Side-chain edits in a minibinder against a Nocardioides Mce-associated membrane protein

The target is an Mce-associated membrane protein from Nocardioides, possibly represented here by a single domain.

Target sequence: MTLLLALACVGTGLLARTAVEASTREDRRQDALEVAEQAAAAILSYDHARLDEDVEAARAFLTPSFAREYAEYTGSTVEPRARRYRAVLTTEVLASGLETIEGEEATVLLYLNQTTRSSQLVAPRLDVSTVEIRLVWTDGQWLVAGVEPI

Starting minibinder, 64 residues: SKRLERQLEVLERLLDMAANGDPDVNFDADAIAQMLAAILRSDDDFDDFPDYNPLYWWYRRRNQ

Predicted complex (target, then binder):
């Protein structure tokens, strides 16, 4: 009697542990998609009037090394031109798909719709783009480690 | 065009995932319509992003 109850408790505990681990993996997969979508919108959207705030908000989605790359690039090319031409760039994710997820790395494919307004343009410019976003799991969260246009 | 080929590959991957009932894909009817419209244009012209679009920099690095 007592041994059978002990085995049943152990078996139940193993099943519960297995179910929690499976649920956690599903949560991390959906979390990777959400982070990739939010990061793409953030790093590819800004208003020249709030450029410093928008750039800083975007950096929060990035690994330290990619954040440094992003800051150097935005400071040298994007920011001067966005201010000069009073640019507003808005990016919407049309579609996303988790391409791979292995260990602490993931890749997400995205279709993006961008709307650009600036003093260089007579009317808003609409672009549909595709990118691959590389994510790394760091300290309990996904961070963007790279963006590759396709 | 190389860009068009890659866009078609991405669309095919996303549609294949959706067809297999994969929960790891997200798009809606408007997105499908916009992706199909882009494909049906069959445009081989290069898309020149303004240099104040972050994709301009990443696109140019890939083509170097």
């Amino acid at each position: 009697m007592t041994l059978l109850l002990a085995l049943a408790c152990v078996g139940t505990g193993l099943l519960a542990r297995t179910a929690v681990e499976a649920s956690t993996r599903e949560d991390r997969r959906q979390d990777a998609l959400e982070v990739a979508e939010q990061a793409a919108a953030a790093i590819l959207s800004y208003d020249h009037a709030r450029l410093d705030e928008d750039v800083e908000a975007a950096r929060a989605f990035l690994t330290p090394s990619f954040a440094r790359e992003y800051a150097e690039y935005t400071g040298s090319t994007v920011e001067p031109r966005a201010r000069r031409y009073r640019a507003v760039l808005t990016t919407e994710v049309l579609a996303s798909g988790l391409e791979t997820i292995e260990g602490e790395e993931a890749t997400v494919l995205l279709y993006l719709n961008q709307t650009t307004r600036s003093s260089q343009l007579v009317a808003p410019r609409l672009d549909v783009s595709t990118v691959e976003i590389r994510l790394v799991w760091t300290d309990g969260q996904w961070l963007v480690a790279g963006v590759e246009p396709i | 065009s190389k860009r068009l080929e890659r866009q078609l590959e991405v669309l095919e991957r996303l549609l294949d995932m959706a067809a297999n009932g994969d929960p790891d894909v997200n798009f809606d009817a408007d997105a499908i319509a916009q992706m199909l419209a882009a494909i049906l244009r069959s445009d081989d012209d290069f898309d020149d992003f303004p240099d104040y679009n972050p994709l301009y920099w990443w696109y140019r690095r890939r083509n170097q």

The site spans the target's sheet and neighbouring helices. The binder's first helix lies across target Leu109, Tyr111 and Thr130, its short strand pairs with target Ser96, and its second helix touches target Leu94. A long loop then reaches target Arg81 and Tyr85, and the third helix meets target Leu44, Phe66, Tyr73 and Pro149. All structures and binding effects described here are computed, and none is measured. Each variant is made from the baseline, the best design so far, and compared with it. Edits always refer to the binder.

The first variant is p.Arg3Tyr/p.Pro54Met. Arg3, in the first helix, hydrogen-bonds to the backbone of target Val128, and Pro54, in the third, rests on target Leu44. Predicted affinity stands level with the baseline's. Tyr3 keeps the hydrogen bond, while the longer Met54 reaches target Tyr70, Tyr73 and Val78 instead, for no net gain.

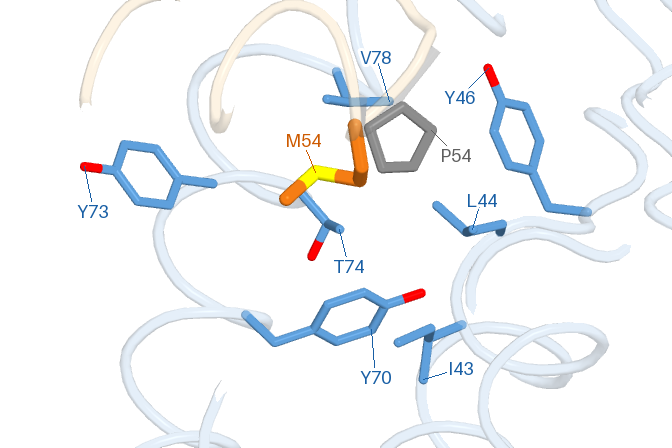
p.Pro54Met near target Leu44, Tyr70, Tyr73 and Val78, with the old side chain gray, the new one orange and target residues blue. The close-ups each come from a single predicted structure, whose polar contacts are dashed; the text follows the consensus of the predictions, so the two can differ.

In p.Asp48Met/p.Arg61Tyr, loop residue Asp48 starts with a backbone hydrogen bond to target Arg125, and third-helix Arg61 with a salt bridge to target Glu69. Modelled binding is preserved. Met48 retains the backbone bond and Tyr61 lies against target Tyr73, suggesting that the salt bridge is replaceable.

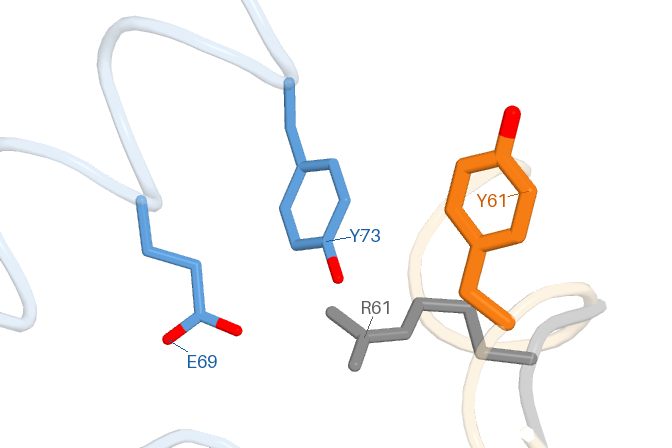
p.Arg61Tyr beside target Glu69 and Tyr73.

The pair p.Phe27Tyr/p.Tyr52His alters a strand residue on target Ala95 and a loop residue that sits among target Arg81, Tyr85, Ala87 and Thr116, hydrogen-bonding to target Ser118 and Gln120. It is predicted to reduce affinity. Tyr27 still covers Ala95. His52 gains a hydrogen bond to target Tyr46 but leaves Tyr85, Thr116, Ser118 and Gln120. A small polar ring may fill this pocket poorly, though either edit could be responsible.

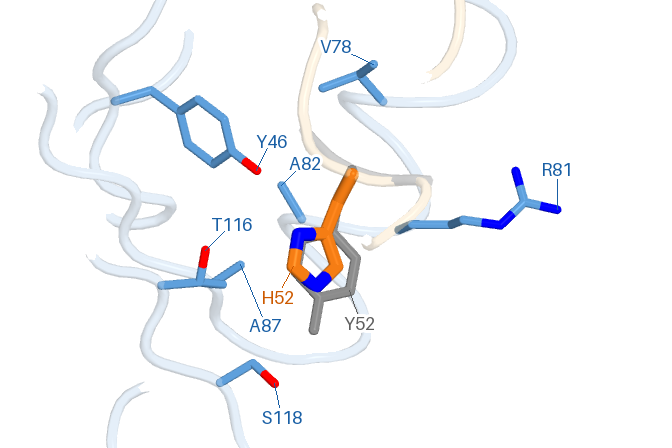
p.Tyr52His among target Tyr46, Arg81, Ala87, Thr116 and Ser118.

Variant p.Asp51His/p.Arg61Lys changes loop residue Asp51, salt-bridged to target Arg81, and Arg61, salt-bridged to target Glu69. Computed affinity is maintained. Lys61 conserves the charge pair and adds contact with target Tyr73, whereas His51 simply leans on Arg81, so that salt bridge also appears dispensable.

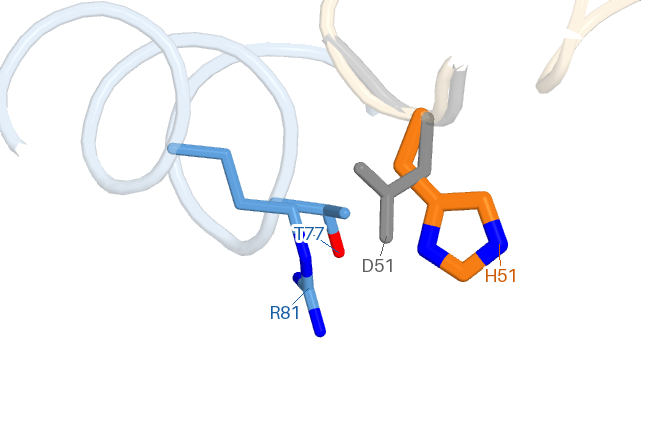
p.Asp51His beside target Thr77 and Arg81.

In p.Leu14Arg/p.Gln34Asn, the outgoing residues lie on target Tyr111 and Leu94, from the first and second helices respectively. Predicted affinity falls far below the baseline's. The binder cannot be placed reliably, so new contacts are unknown. A charge on this hydrophobic face is a plausible cause, but the edits are not separated.

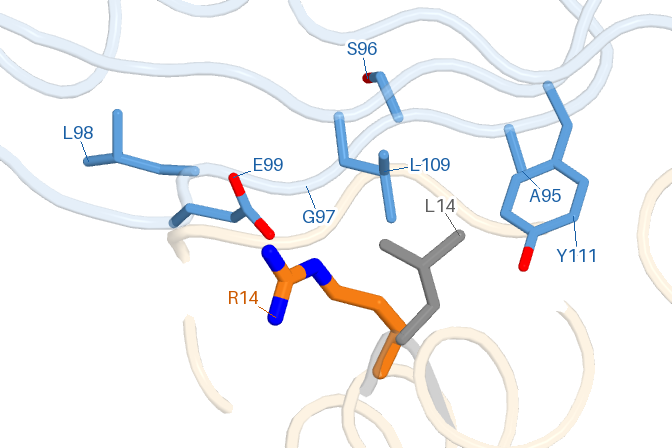
p.Leu14Arg near target Ala95, Glu99, Leu109 and Tyr111.

Variant p.Leu14Asn/p.Asn26Val replaces the same leucine along with strand residue Asn26, which hydrogen-bonds to target Glu37 and pairs its backbone with target Ser96. Modelled binding is impaired, and the docking is uncertain. Asparagine offers less nonpolar surface than leucine, and valine has no side-chain hydrogen-bond donor for Glu37; either might matter.

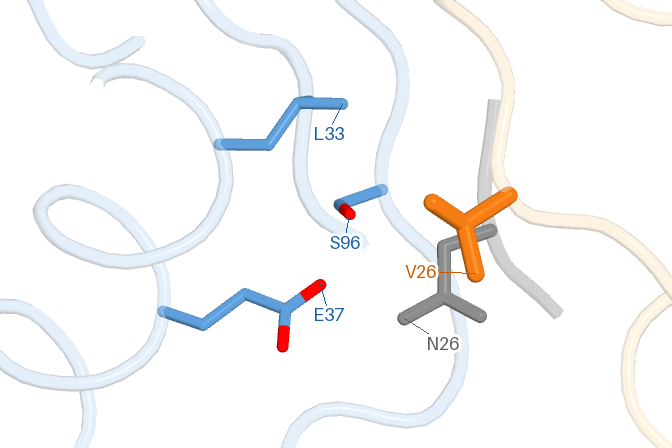
p.Asn26Val near target Leu33, Glu37 and Ser96.

The single edit p.Tyr52Trp exchanges the loop tyrosine that hydrogen-bonds to target Ser118 and Gln120. The prediction is affinity-neutral. Trp52 loses those bonds but retains packing with target Arg81, Tyr85, Ala87 and Thr116 and the backbone bond to target Tyr46. The hydroxyl therefore seems inessential.

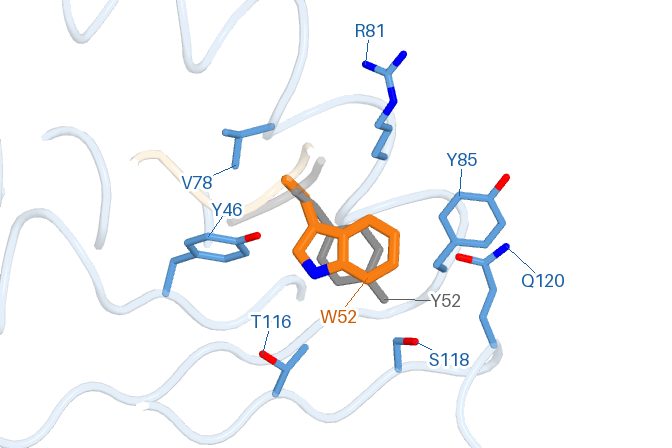
p.Tyr52Trp among target Tyr46, Arg81, Tyr85, Thr116 and Ser118.

Variant p.Asp48Asn/p.Tyr52Leu changes that pocket tyrosine together with the aspartate whose backbone bonds to target Arg125. Computed affinity is maintained. Asn48 only grazes Arg125, and Leu52 keeps to target Tyr46, Arg81 and Ala87. Since leucine covers little more or less of the pocket than histidine did, size alone probably does not explain the earlier loss.

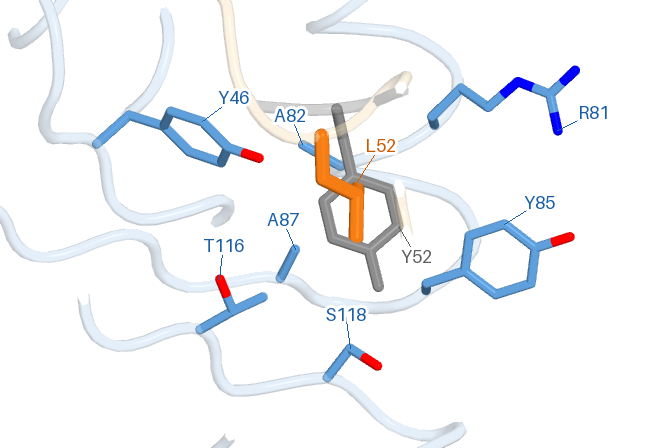
p.Tyr52Leu among target Tyr46, Arg81, Tyr85 and Ala87.

Variant p.Asp24Trp/p.Phe49His concerns loop residues: Asp24 forms a salt bridge with target Arg29 and pairs its backbone with target Leu98, while Phe49 touches target Asp127. Predicted affinity stands level with the baseline's. Trp24 keeps the pairing and spreads over target Glu26, Arg29, Gln30 and Leu98, but His49 finds no lasting partner. A gain and a loss may cancel.

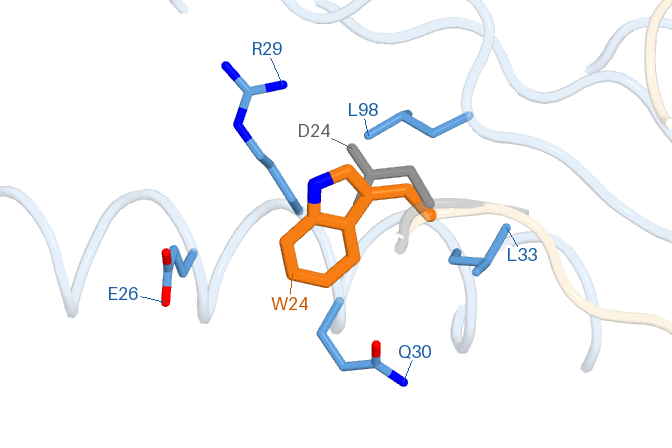
p.Asp24Trp against target Glu26, Arg29, Gln30 and Leu98.

The edit p.Trp57Tyr replaces a third-helix ring resting on target Tyr73. Modelled binding is preserved. Tyr57 makes the same contact, so the smaller aromatic ring apparently suffices.

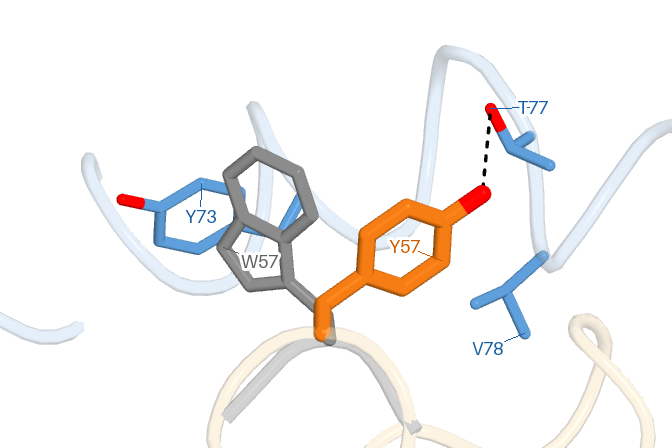
p.Trp57Tyr near target Tyr73, Thr77 and Val78.

Variant p.Leu14Met/p.Tyr52His changes the leucine on target Tyr111 and the tyrosine beside target Tyr85. It is predicted to reduce affinity, and yields no dependable binding geometry. Methionine is a mild substitute, which casts suspicion on His52, yet both positions have featured in earlier losses and neither edit is isolated.

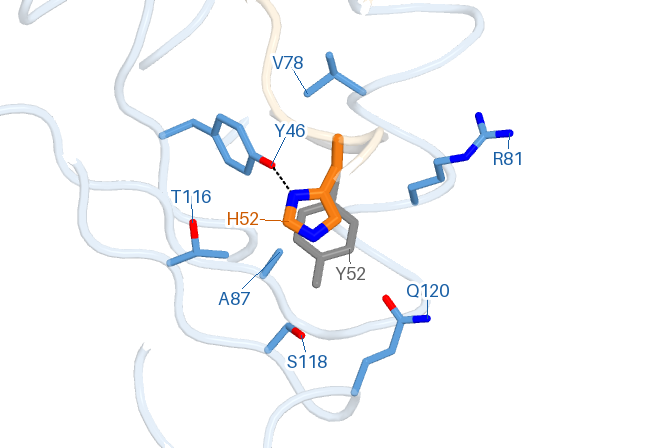
p.Tyr52His near target Tyr46, Arg81, Thr116, Ser118 and Gln120.

In p.Asp24Tyr/p.Pro54Phe, the outgoing residues are the salt-bridge partner of target Arg29 and the proline on target Leu44. Computed affinity is improved, and this variant becomes the baseline. Tyr24 lies along target Arg29, Gln30 and Leu98 with its backbone pairing intact, and Phe54 nestles among target Tyr46, Tyr70, Tyr73 and Val78. Both rings plausibly bury more surface. Credit cannot be divided, and the Trp24 and Met54 variants show that added bulk does not guarantee a gain.

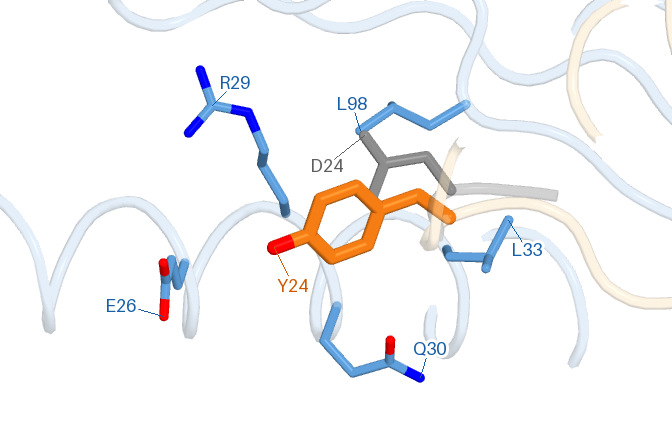
p.Asp24Tyr against target Arg29, Gln30 and Leu98.

The edit p.Tyr59Leu replaces a third-helix tyrosine lying on target Pro149. Predicted affinity stands far above the baseline's, and the edit is carried forward with Tyr24 and Phe54. Leu59 contacts both target Val147 and Pro149, and the binder shifts, bringing its Gln7 against target Val128 and its Leu14 against target Ala95. A compact aliphatic side chain probably fits this hydrophobic patch better and lets the binder reseat.

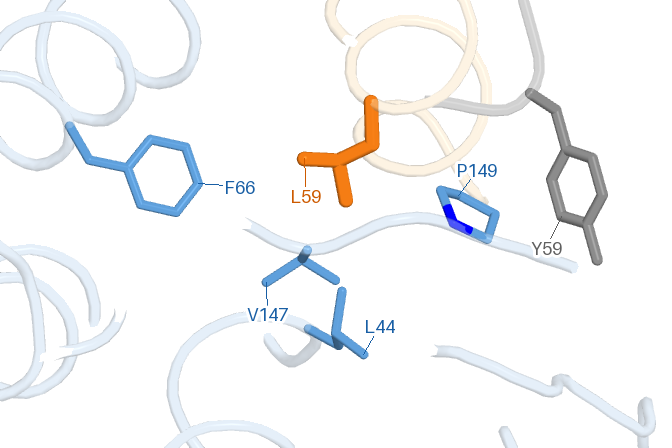
p.Tyr59Leu near target Leu44, Phe66, Val147 and Pro149, with the old binder laid onto the new pose.

Variant p.Gln7Glu/p.Tyr52Leu acts on this shifted interface. First-helix Gln7 hydrogen-bonds to the backbone of target Val128, and Tyr52 touches target Tyr85, Thr116, Ser118 and Leu121. Modelled binding is preserved. Glu7 keeps its packing but loses the bond, which binder Arg3 now supplies, perhaps in compensation. Leu52 holds on to Tyr85 and Thr116, and again appears adequate.

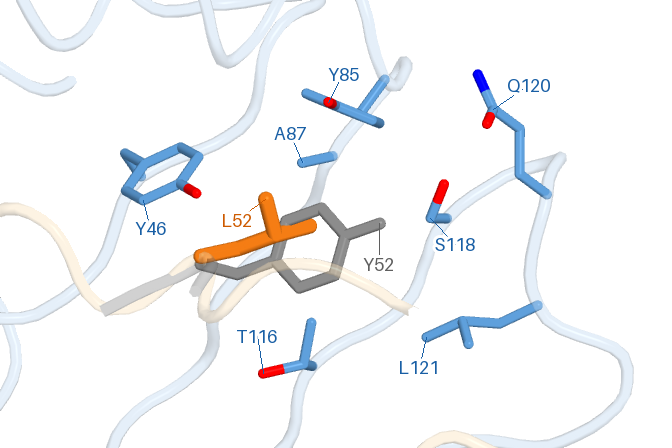
p.Tyr52Leu among target Tyr46, Tyr85, Thr116 and Leu121.

The edit p.Asp48Lys reverses the charge of a loop residue that now only brushes target Arg125. It is predicted to reduce affinity sharply. Lys48 has no steady partner, and binder Asp28, Ile32 and Met35 lose contacts with the target's sheet. Local contacts do not explain the loss. Because uncharged replacements were tolerated on the starting design, repulsion from Arg125 is one possibility.

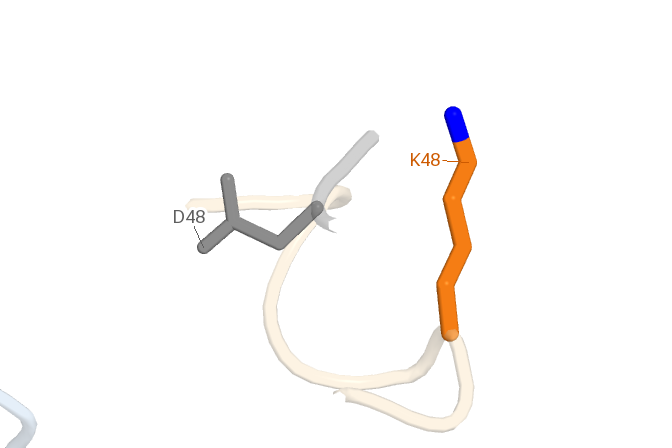
p.Asp48Lys, with the old binder laid onto the new pose and no target residue close enough to draw.

The edit p.Arg62Pro replaces a third-helix arginine that now lies against target Phe66 and forms a salt bridge with target Glu69. Computed affinity is greatly worsened. Pro62 merely skims target Tyr73, and binder Phe54 loses contact with target Tyr46. Proline removes the charge and, lacking an amide hydrogen, may also distort the helix.

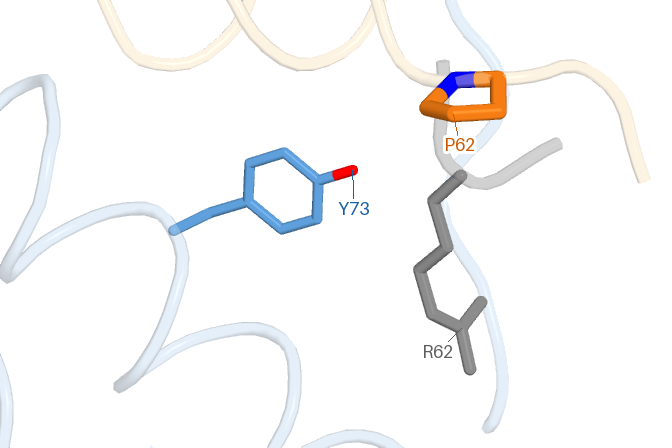
p.Arg62Pro near target Tyr73, with the old binder laid onto the new pose.

The edit p.Asn53Ser shortens the loop residue just before the third helix, which hydrogen-bonds to target Gln114. Predicted affinity falls far below the baseline's. Ser53 makes only glancing contact with target Val78 and Leu89. Serine is probably too short to maintain a bond that helps position the loop.

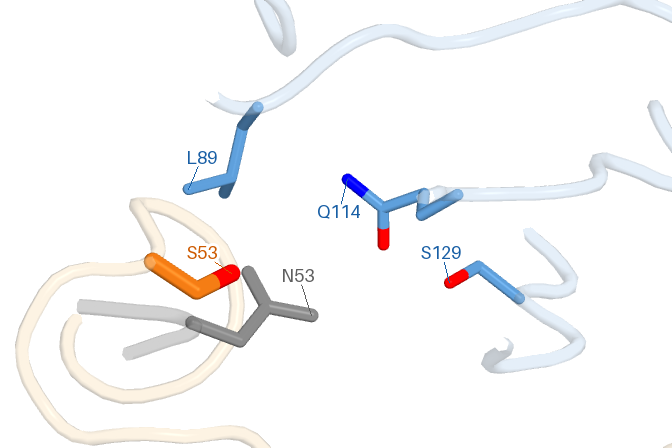
p.Asn53Ser near target Leu89, Gln114 and Ser129.

The edit p.Phe27Ala removes the strand's ring from target Ala95. Modelled binding is severely impaired. Ala27 scarcely reaches Ala95, and binder Gln7, Val10 and Leu11 lose contacts with the sheet. The ring likely both covers the small target residue and supports the binder's first helix.

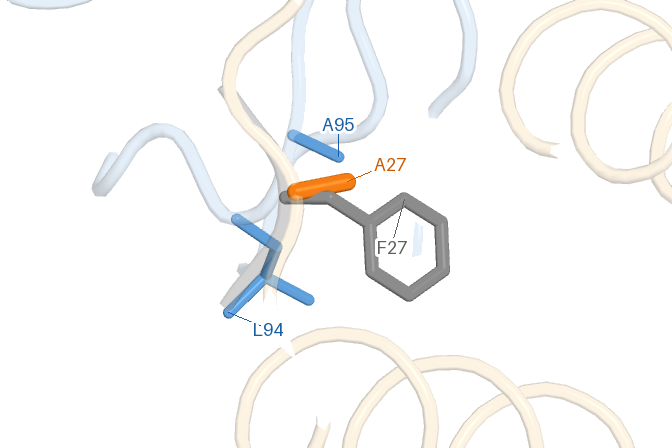
p.Phe27Ala beside target Leu94 and Ala95.

Variant p.Asp51Tyr/p.Asn53Ser changes Asp51, now without a stable target partner, and Asn53, bonded to target Gln114. It is predicted to reduce affinity. Tyr51 also finds no partner, and Ser53 again fails to make the bond. Serine alone was damaging and is the likely cause; the contacts do not clearly explain why this loss is milder.

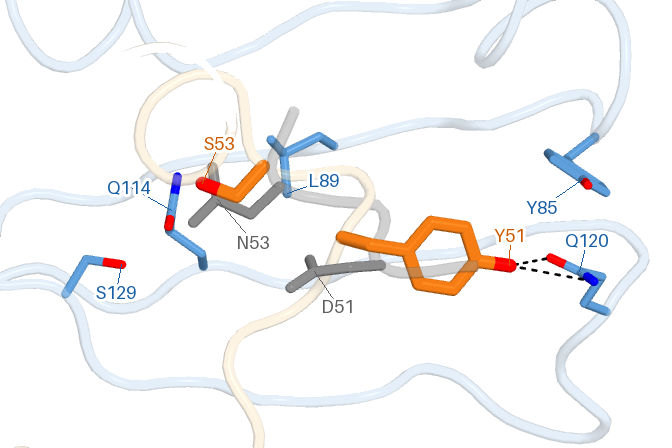
p.Asp51Tyr/p.Asn53Ser near target Tyr85, Leu89, Gln114 and Gln120.

The best design overall is p.Asp24Tyr/p.Pro54Phe/p.Tyr59Leu. Its interface is confidently modelled, and its predicted binding is far better than that of the starting design.

Final sequence: SKRLERQLEVLERLLDMAANGDPYVNFDADAIAQMLAAILRSDDDFDDFPDYNFLYWWLRRRNQ

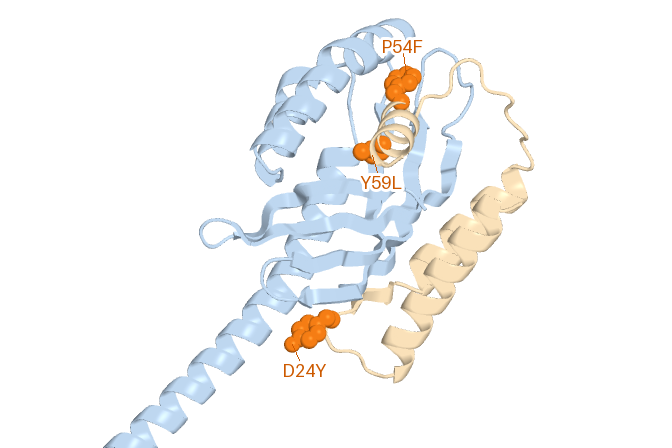
The final complex, with the target pale blue, the binder pale orange and side chains that differ from the start as orange spheres.

The predictions favor a binder that holds both the target's sheet and its helical face. The clearest preferences are a compact hydrophobic leucine at binder position 59 against target Val147 and Pro149, a large ring at 27 over target Ala95, asparagine at 53 for target Gln114, and arginine at 62 beside target Phe66 and Glu69. Tyrosine at 24, along target Arg29 and Gln30, and phenylalanine at 54, near target Tyr46 and Val78, are favored as a pair. Binder Leu14 on the sheet and Asn26 at its edge are best retained, although that evidence comes only from combined edits. Position 52 accepts tyrosine, tryptophan or leucine, and positions 3, 7, 51, 57 and 61 show some latitude. The models argue against alanine at 27, lysine at 48, serine at 53, proline at 62 and, less certainly, histidine at 52.